Editing a minibinder against a bacterial zinc-finger protein

The target is a bacterial transcription factor zinc-finger domain-containing protein.

Target sequence: MSAHLCPVCRYPELAEPPRTDAGPSYEVCPSCGFEFGVTDDDLGIPESEWRRRWLAEGARWQSSSPAPPGWDGAAQALG

Starting minibinder: SREPRREIQSLLDEIERELREKHREGEGSERAFEEFMVRLESAKRRFREVEAEEDIERLLRNVRLLKDNVDGYYNQ

Backbone model:
Amino acid sequence: MSAHLCPVCRYPELAEPPRTDAGPSYEVCPSCGFEFGVTDDDLGIPESEWRRRWLAEGARWQSSSPAPPGWDGAAQALG
Amino acid sequence: SREPRREIQSLLDEIERELREKHREGEGSERAFEEFMVRLESAKRRFREVEAEEDIERLLRNVRLLKDNVDGYYNQ
Repeated sequence: MSAHLCPVCRYPELAEPPRTDAGPSYEVCPSCGFEFGVTDDDLGIPESEWRRRWLAEGARWQSSSPAPPGWDGAAQALG
Repeated sequence: SREPRREIQSLLDEIERELREKHREGEGSERAFEEFMVRLESAKRRFREVEAEEDIERLLRNVRLLKDNVDGYYNQ
């Protein structure tokens, strides 16, 4: 079982650690949309800045797949 | 193995065409265009380098998501 916490929005079910010795995962968090290796490395946007932006925009689910039933982004972020 | 790569290539071409057309037409914000372009160029770089099937499948999912985000932003 591998489940990893998103450091940006606290989504609990990332499939991979955001970063290992082999580099970033390139996983996109379905909750906040942060792409590990791209948003940070290529866009230069810190995790905290993306979190603030995501919260300010309503903490909405960012994946085209449906959110888990009862999901609440603001509540998740406060964890 | 060839079908995911064909889809990735087709999507990358389509995304780039759409972004450049929307930007030329003055639609959307400069920030959004720049962020989408960085994601697109990163995906292109990774496409040139990936070999393992699981990495190809992840890239396909990421490129499909980028396409959906671009479409949603520009109200397709």

All structures and changes in binding described here are computed predictions, not measurements.

The first mutant, Arg46Met+Asp68Gly, is predicted to weaken binding, so the starting design remains the incumbent, the best so far. The binder's Arg46, on helix 2, lies against target Tyr26 and forms a salt bridge with target Glu35. Methionine keeps the packing but cannot pair with the acid. On helix 3, glycine gives up a faint contact with target Ser64. The lost salt bridge is a plausible cause, though the edits are not separated.

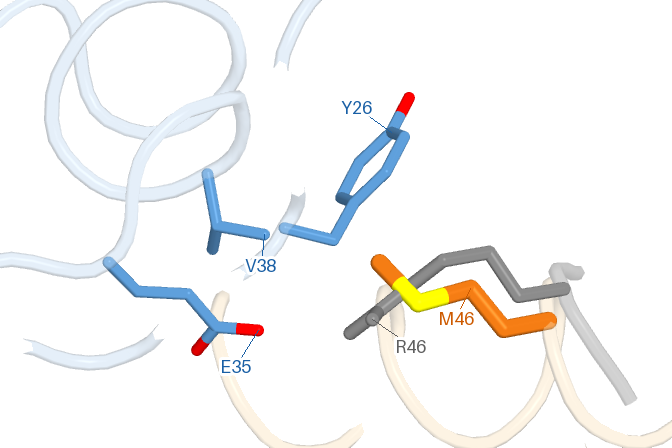
Arg46Met near target Tyr26, Glu35 and Val38, with the old side chain gray, the new one orange and target residues blue. The close-ups each come from a single predicted structure, whose polar contacts are dashed; some don't hold up in repeat predictions, and the text doesn't count them.

Arg31Asp+Ser42Val is predicted to impair binding severely. The binder's Arg31 sits against target Arg53, so an acid there looks attractive on charge alone. Further along helix 2, however, valine removes the hydroxyl with which Ser42 hydrogen-bonds to target Asp42 while resting on target Val38. The mutant cannot be placed reliably, which leaves the blame unresolved.

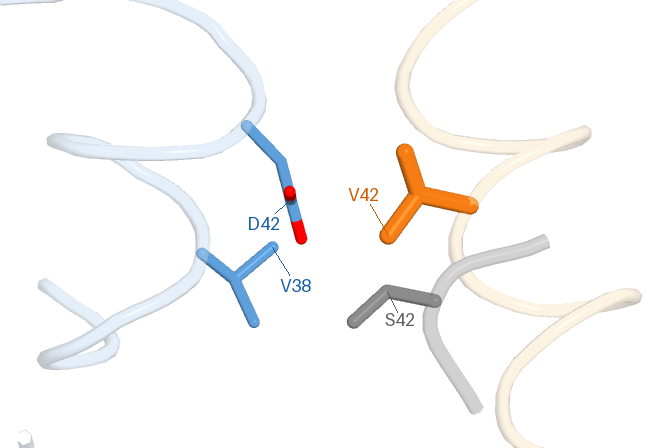
Ser42Val beside target Val38 and Asp42.

With Val38His+Arg45Asn, the prediction is weaker binding. On helix 2, the binder's Val38 normally leans on target Asp42 and Leu43, and Arg45 pairs with that same aspartate. The mutant docks differently, with histidine hydrogen-bonding to target Glu35 and asparagine finding no regular partner. The new bond apparently does not repay the lost packing and charge pairing.

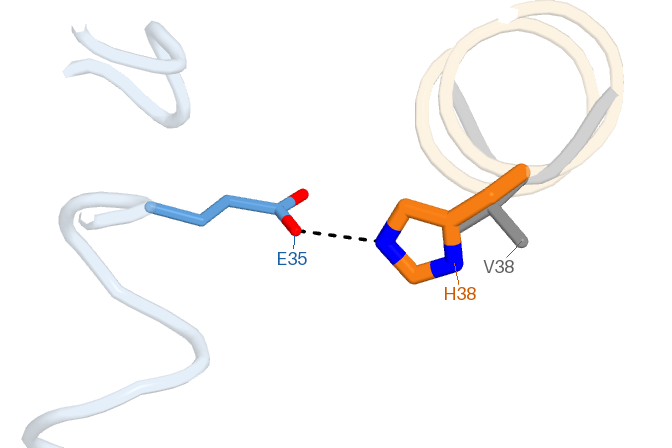
Val38His and target Glu35, with the old binder laid onto the new pose.

Glu35Lys+Arg45Trp is predicted to weaken binding greatly. The binder's Glu35, on helix 2, touches target Leu43 and forms a salt bridge with target Arg53. Lysine would face that arginine with a like charge, while tryptophan cannot replace Arg45's bridge to target Asp42. Either could explain why no dependable binding arrangement emerges.

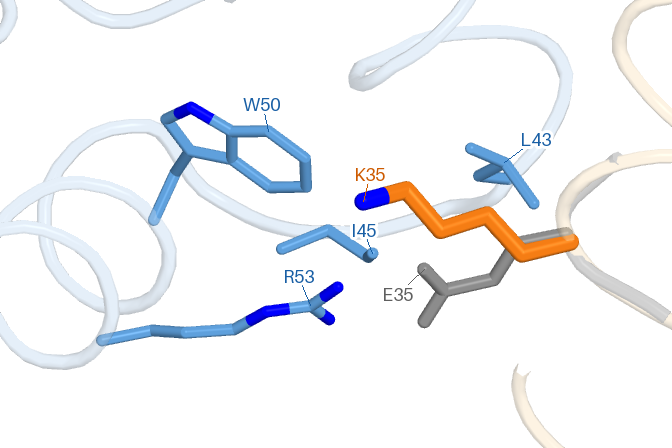
Glu35Lys laid onto the incumbent's pose, among target Leu43, Ile45, Trp50 and Arg53.

Glu25Arg+Arg58Leu is predicted to strengthen binding greatly, and both edits enter the incumbent. Binder position 25, on helix 1, has no lasting target contact before or after. On helix 3, Arg58's salt bridge with target Glu16 gives way to leucine packing against target Tyr26, and the binder's Arg46 also loses its bridge to target Glu35. Covering an aromatic ring may be worth more than those ion pairs, but an indirect contribution from Arg25 cannot be excluded.

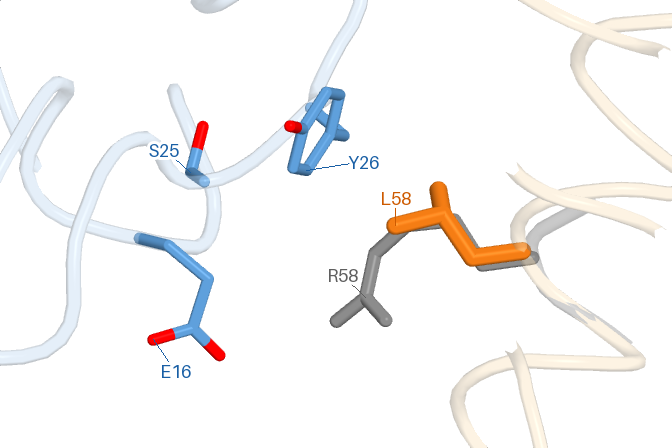
Arg58Leu with target Glu16, Ser25 and Tyr26.

On this background, Arg31Ala+Leu65Ala is predicted to impair binding. Trimming the binder's Arg31 removes a positive charge near target Arg53, while trimming Leu65 on helix 3 removes a hydrophobic contact with target Val28. Neither alanine engages the target. The binder's Asn62 now touches Val28, but is probably a poor substitute for leucine.

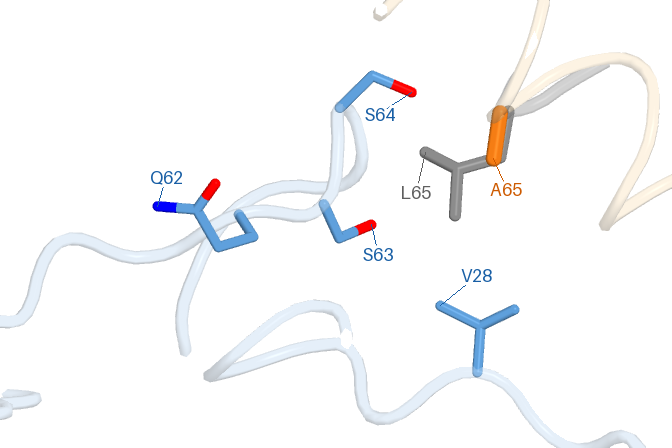
Leu65Ala near target Val28, Gln62, Ser63 and Ser64.

Much weaker binding is predicted for Glu35Trp+Asn62Glu. Tryptophan cannot make the binder's salt bridge to target Arg53. On helix 3, Asn62 hydrogen-bonds to the target's Tyr26 backbone and Glu35, so glutamate would replace a donor with an acid facing another acid. These are inferences from the incumbent, since the mutant's placement is uncertain.

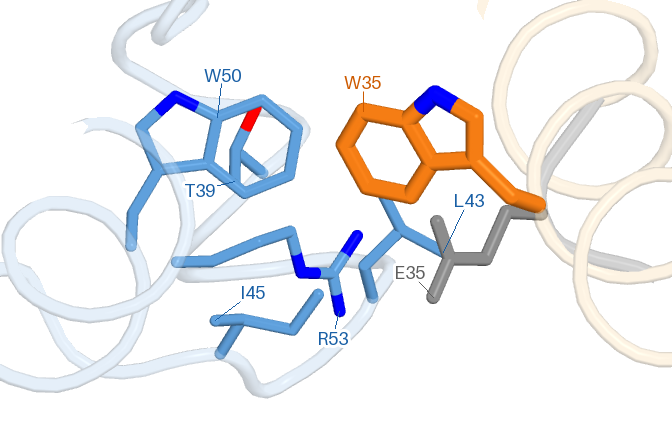
Glu35Trp laid onto the incumbent's pose, near target Leu43, Ile45, Trp50 and Arg53.

Pro4Lys+Arg39Met is predicted to impair binding sharply. On helix 2, the binder's Arg39 only grazes target Val38 and Leu43, whereas methionine settles against Leu43. Binder position 4, early in helix 1, makes no consistent target contact as either residue. The contacts do not explain this result.

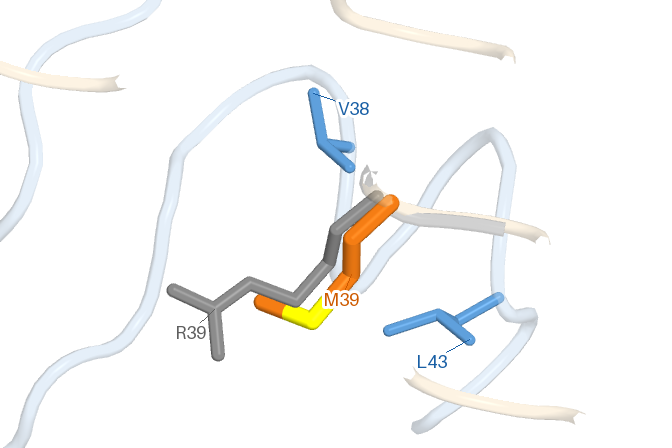
Arg39Met beside target Val38 and Leu43.

For Val38Leu+Ser42Val, binding is predicted to weaken a great deal, and no trustworthy complex results. Both edits add bulk where helix 2 meets target Val38, Asp42 and Leu43, and the serine's hydrogen bond to Asp42 becomes impossible. Ser42Val has now appeared with different partners and similar results, suggesting that this spot suits a small polar residue.

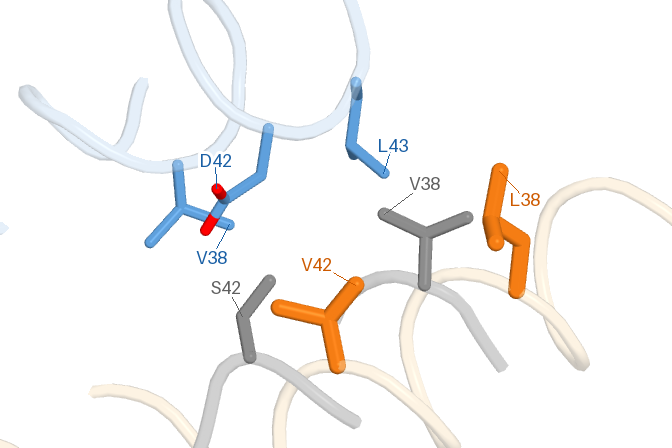
Val38Leu and Ser42Val with target Val38, Asp42 and Leu43.

Arg31Glu+Arg46Tyr is expected to impair binding heavily. Glutamate should ease the repulsion between binder position 31 and target Arg53, while tyrosine puts a rigid ring where the binder's flexible Arg46 lies along target Tyr26. Without a reliable model of the mutant complex, it is unclear which edit does the damage.

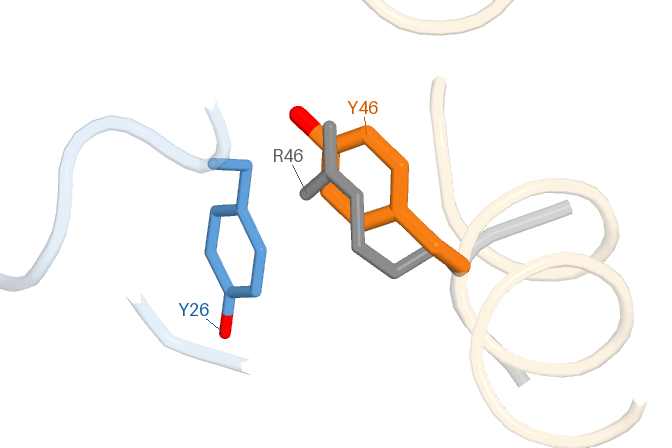
Arg46Tyr next to target Tyr26.

Glu35Asp+Arg46Tyr is predicted to weaken binding drastically, leaving the docking unresolved. Aspartate preserves the binder's negative charge but is a carbon shorter, so it may struggle to reach target Arg53 and Leu43. Because Arg46Tyr is shared with the previous mutant, a poor fit against target Tyr26 could equally account for both.

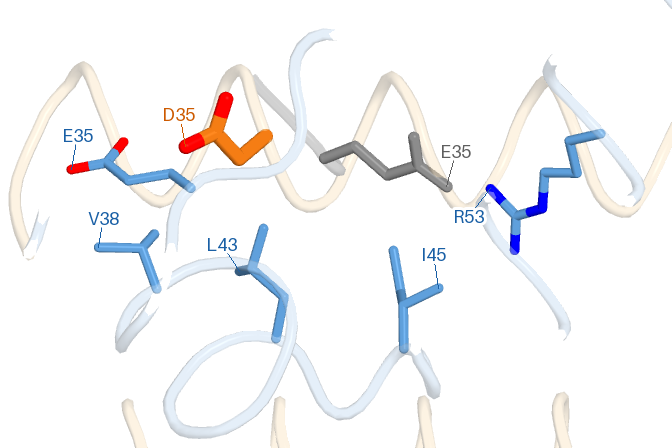
Binder Glu35Asp among target Glu35, Val38, Leu43, Ile45 and Arg53.

The prediction for Ser42Met+Arg46Ser is greatly impaired binding. These edits reverse the size pattern of neighboring turns on helix 2. Methionine may crowd target Val38 and Asp42, while serine is probably too short to reach target Tyr26. No convincing bound structure is available to check either idea.

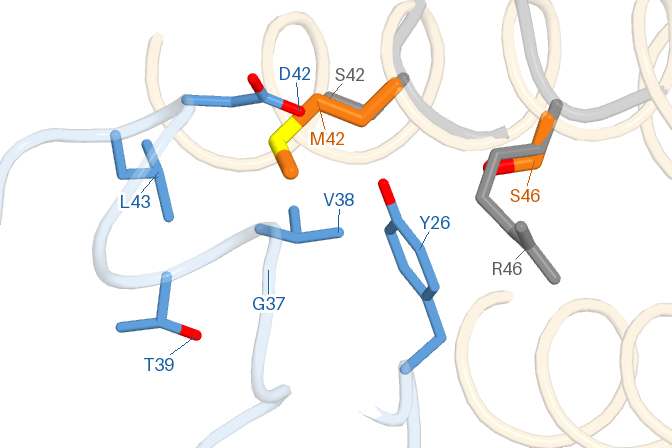
Ser42Met and Arg46Ser laid onto the incumbent's pose, near target Tyr26, Val38, Asp42 and Leu43.

Arg45Ala+Asp68Pro is predicted to weaken binding severely, with no settled position on the target. Alanine cannot keep the binder's salt bridge to target Asp42, and proline removes the side chain that, in this incumbent, hydrogen-bonds to target Ser64. Proline also lacks a backbone amide hydrogen and may distort helix 3.

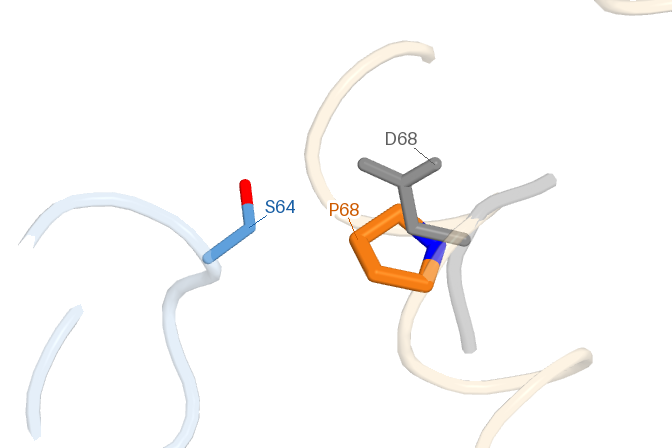
Asp68Pro beside target Ser64.

Glu7Lys+Arg39Met is predicted to improve binding greatly, and both edits are carried forward. Binder position 7, on helix 1, has no regular target partner either way. Where Arg39 merely brushed the surface, Met39 nestles against target Val28, Glu35 and Val38, and the binder shifts. Its Arg31 now lies along target Arg53 and pairs with target Glu57, and its Glu35 reaches target Trp50. In exchange, binder Val38 and Ser42 let go of target Asp42, and Leu58 leaves target Tyr26.

A flexible, nonpolar methionine plausibly suits the patch between the target's valines. Yet the same edit fared very badly alongside Pro4Lys, so it cannot take sole credit. Losing Pro4 may hurt, Lys7 may help through overall charge against this acidic target, or both.

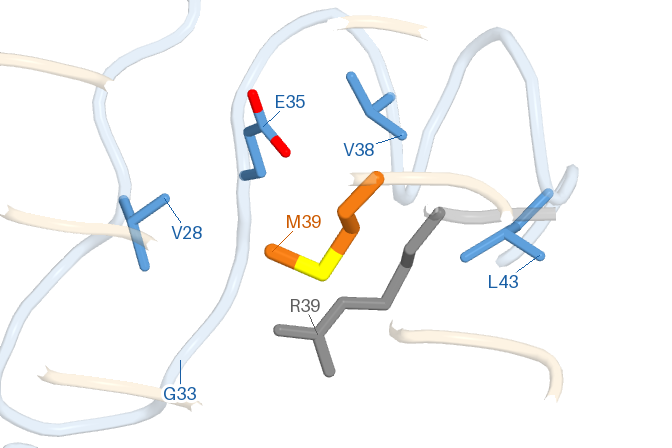
Arg39Met among target Val28, Gly33, Glu35, Val38 and Leu43.

Against the new incumbent, Arg61Ala+Asp68Thr is predicted to impair binding sharply. On helix 3, alanine abolishes Arg61's salt bridge with target Glu27. The binder's Asp68 hydrogen-bonds to target Ser64 through both backbone and side chain, whereas threonine hardly reaches it. The binder shifts, regaining contact with target Asp42 but losing Glu57 and Trp50, which suggests that these helix 3 anchors also help position helix 2.

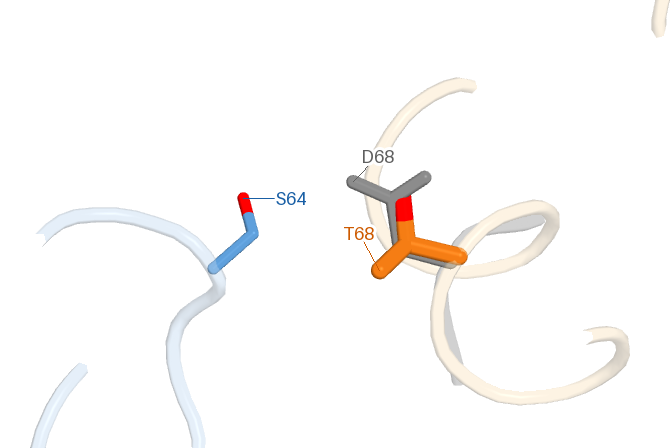
Asp68Thr and target Ser64, with the old binder laid onto the new pose.

Binding is predicted to weaken greatly with Met39Asn+Asp68Leu. Asparagine offers a shorter, polar side chain to the patch around target Val28 and Val38, while leucine offers a nonpolar one to target Ser64. Each looks chemically mismatched, although the mutant's placement is too uncertain to read new contacts.

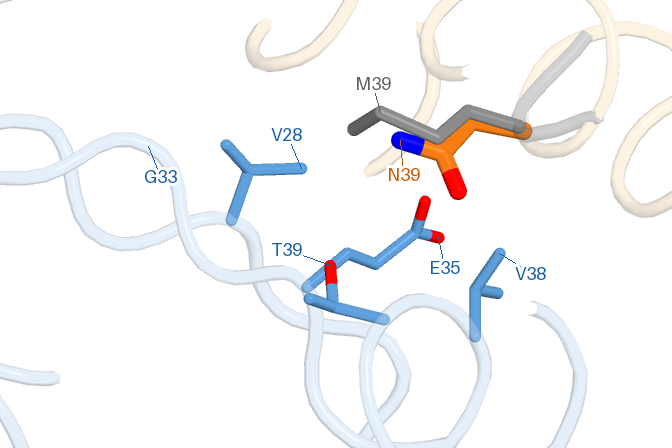
Met39Asn laid onto the incumbent's pose, near target Val28, Gly33, Glu35 and Val38.

Glu35Ile+Asn69Leu is predicted to impair binding severely and yields no credible docking. The binder's Glu35 rests against target Leu43 and Trp50 while pairing with Arg53, and isoleucine could supply only the packing. On helix 3, Asn69 touches target Val28, where leucine would seem reasonable. The lost charge is the likelier culprit, but it is not tested alone.

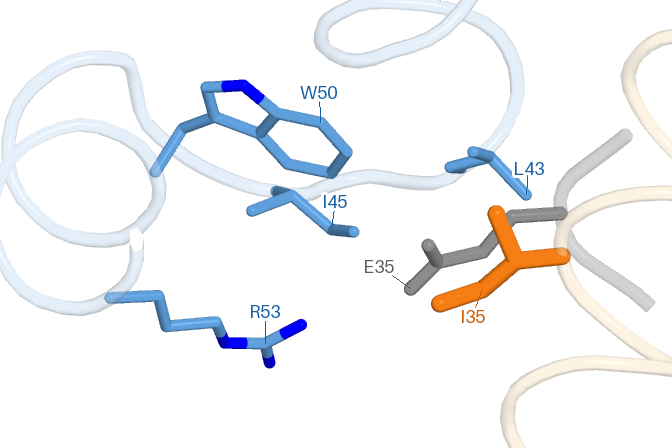
Glu35Ile with target Leu43, Ile45, Trp50 and Arg53.

Met39Gly+Leu65Phe is predicted to weaken binding by a wide margin. Phenylalanine keeps the binder's contact with target Val28 and spreads onto target Gly33, Gln62 and Ser63, but glycine only skims target Val38. The binder shifts, recovering contacts with target Asp42 and Tyr26 while losing Glu57 and Trp50. Either the ring's wider reach fails to offset the missing methionine, or its bulk helps displace the binder.

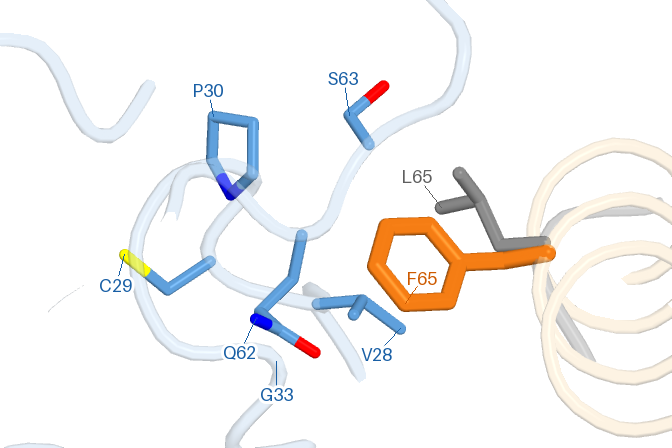
Leu65Phe near target Val28, Gly33, Gln62 and Ser63, with the old binder laid onto the new pose.

The best design overall is Glu7Lys+Glu25Arg+Arg39Met+Arg58Leu. It is predicted to bind far more strongly than the start, and its interface is modelled with confidence.

Final sequence: SREPRRKIQSLLDEIERELREKHRRGEGSERAFEEFMVMLESAKRRFREVEAEEDIELLLRNVRLLKDNVDGYYNQ

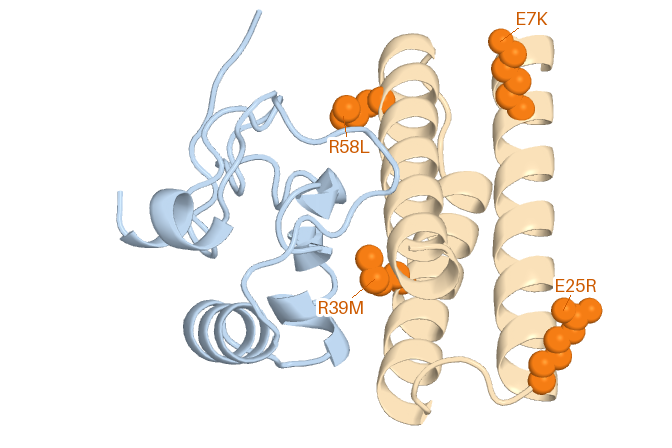
The final complex, with the target pale blue, the binder pale orange and side chains that differ from the start as orange spheres.

The predictions favor a binder whose helices 2 and 3 cover the target's nonpolar patches and surround them with matched polar groups. On helix 2, that means glutamate at 35 for target Arg53, Leu43 and Trp50, a compact valine at 38 for target Leu43, methionine at 39 between target Val28 and Val38, and a small serine at 42. Long, positive arginines flank them, with 31 reaching target Glu57 and 46 meeting target Tyr26 and Glu35.

On helix 3, the favored residues are arginine at 61 for target Glu27, asparagine at 62 for the target's Ser25 backbone, leucine at 65 and asparagine at 69 against target Val28, and aspartate at 68 to hydrogen-bond with target Ser64. The binder's Lys7, Arg25 and Leu58 are worth keeping because they arrived with large predicted gains, although none makes a steady contact in the final model.

Since all edits came in pairs, the warnings for individual binder positions are tentative. The predictions argue against replacing Glu35 or Pro4, enlarging 38 or 42, placing an acid at 31 or tyrosine at 46, shortening Met39 or Leu65, and stripping the charged groups from 61 and 68.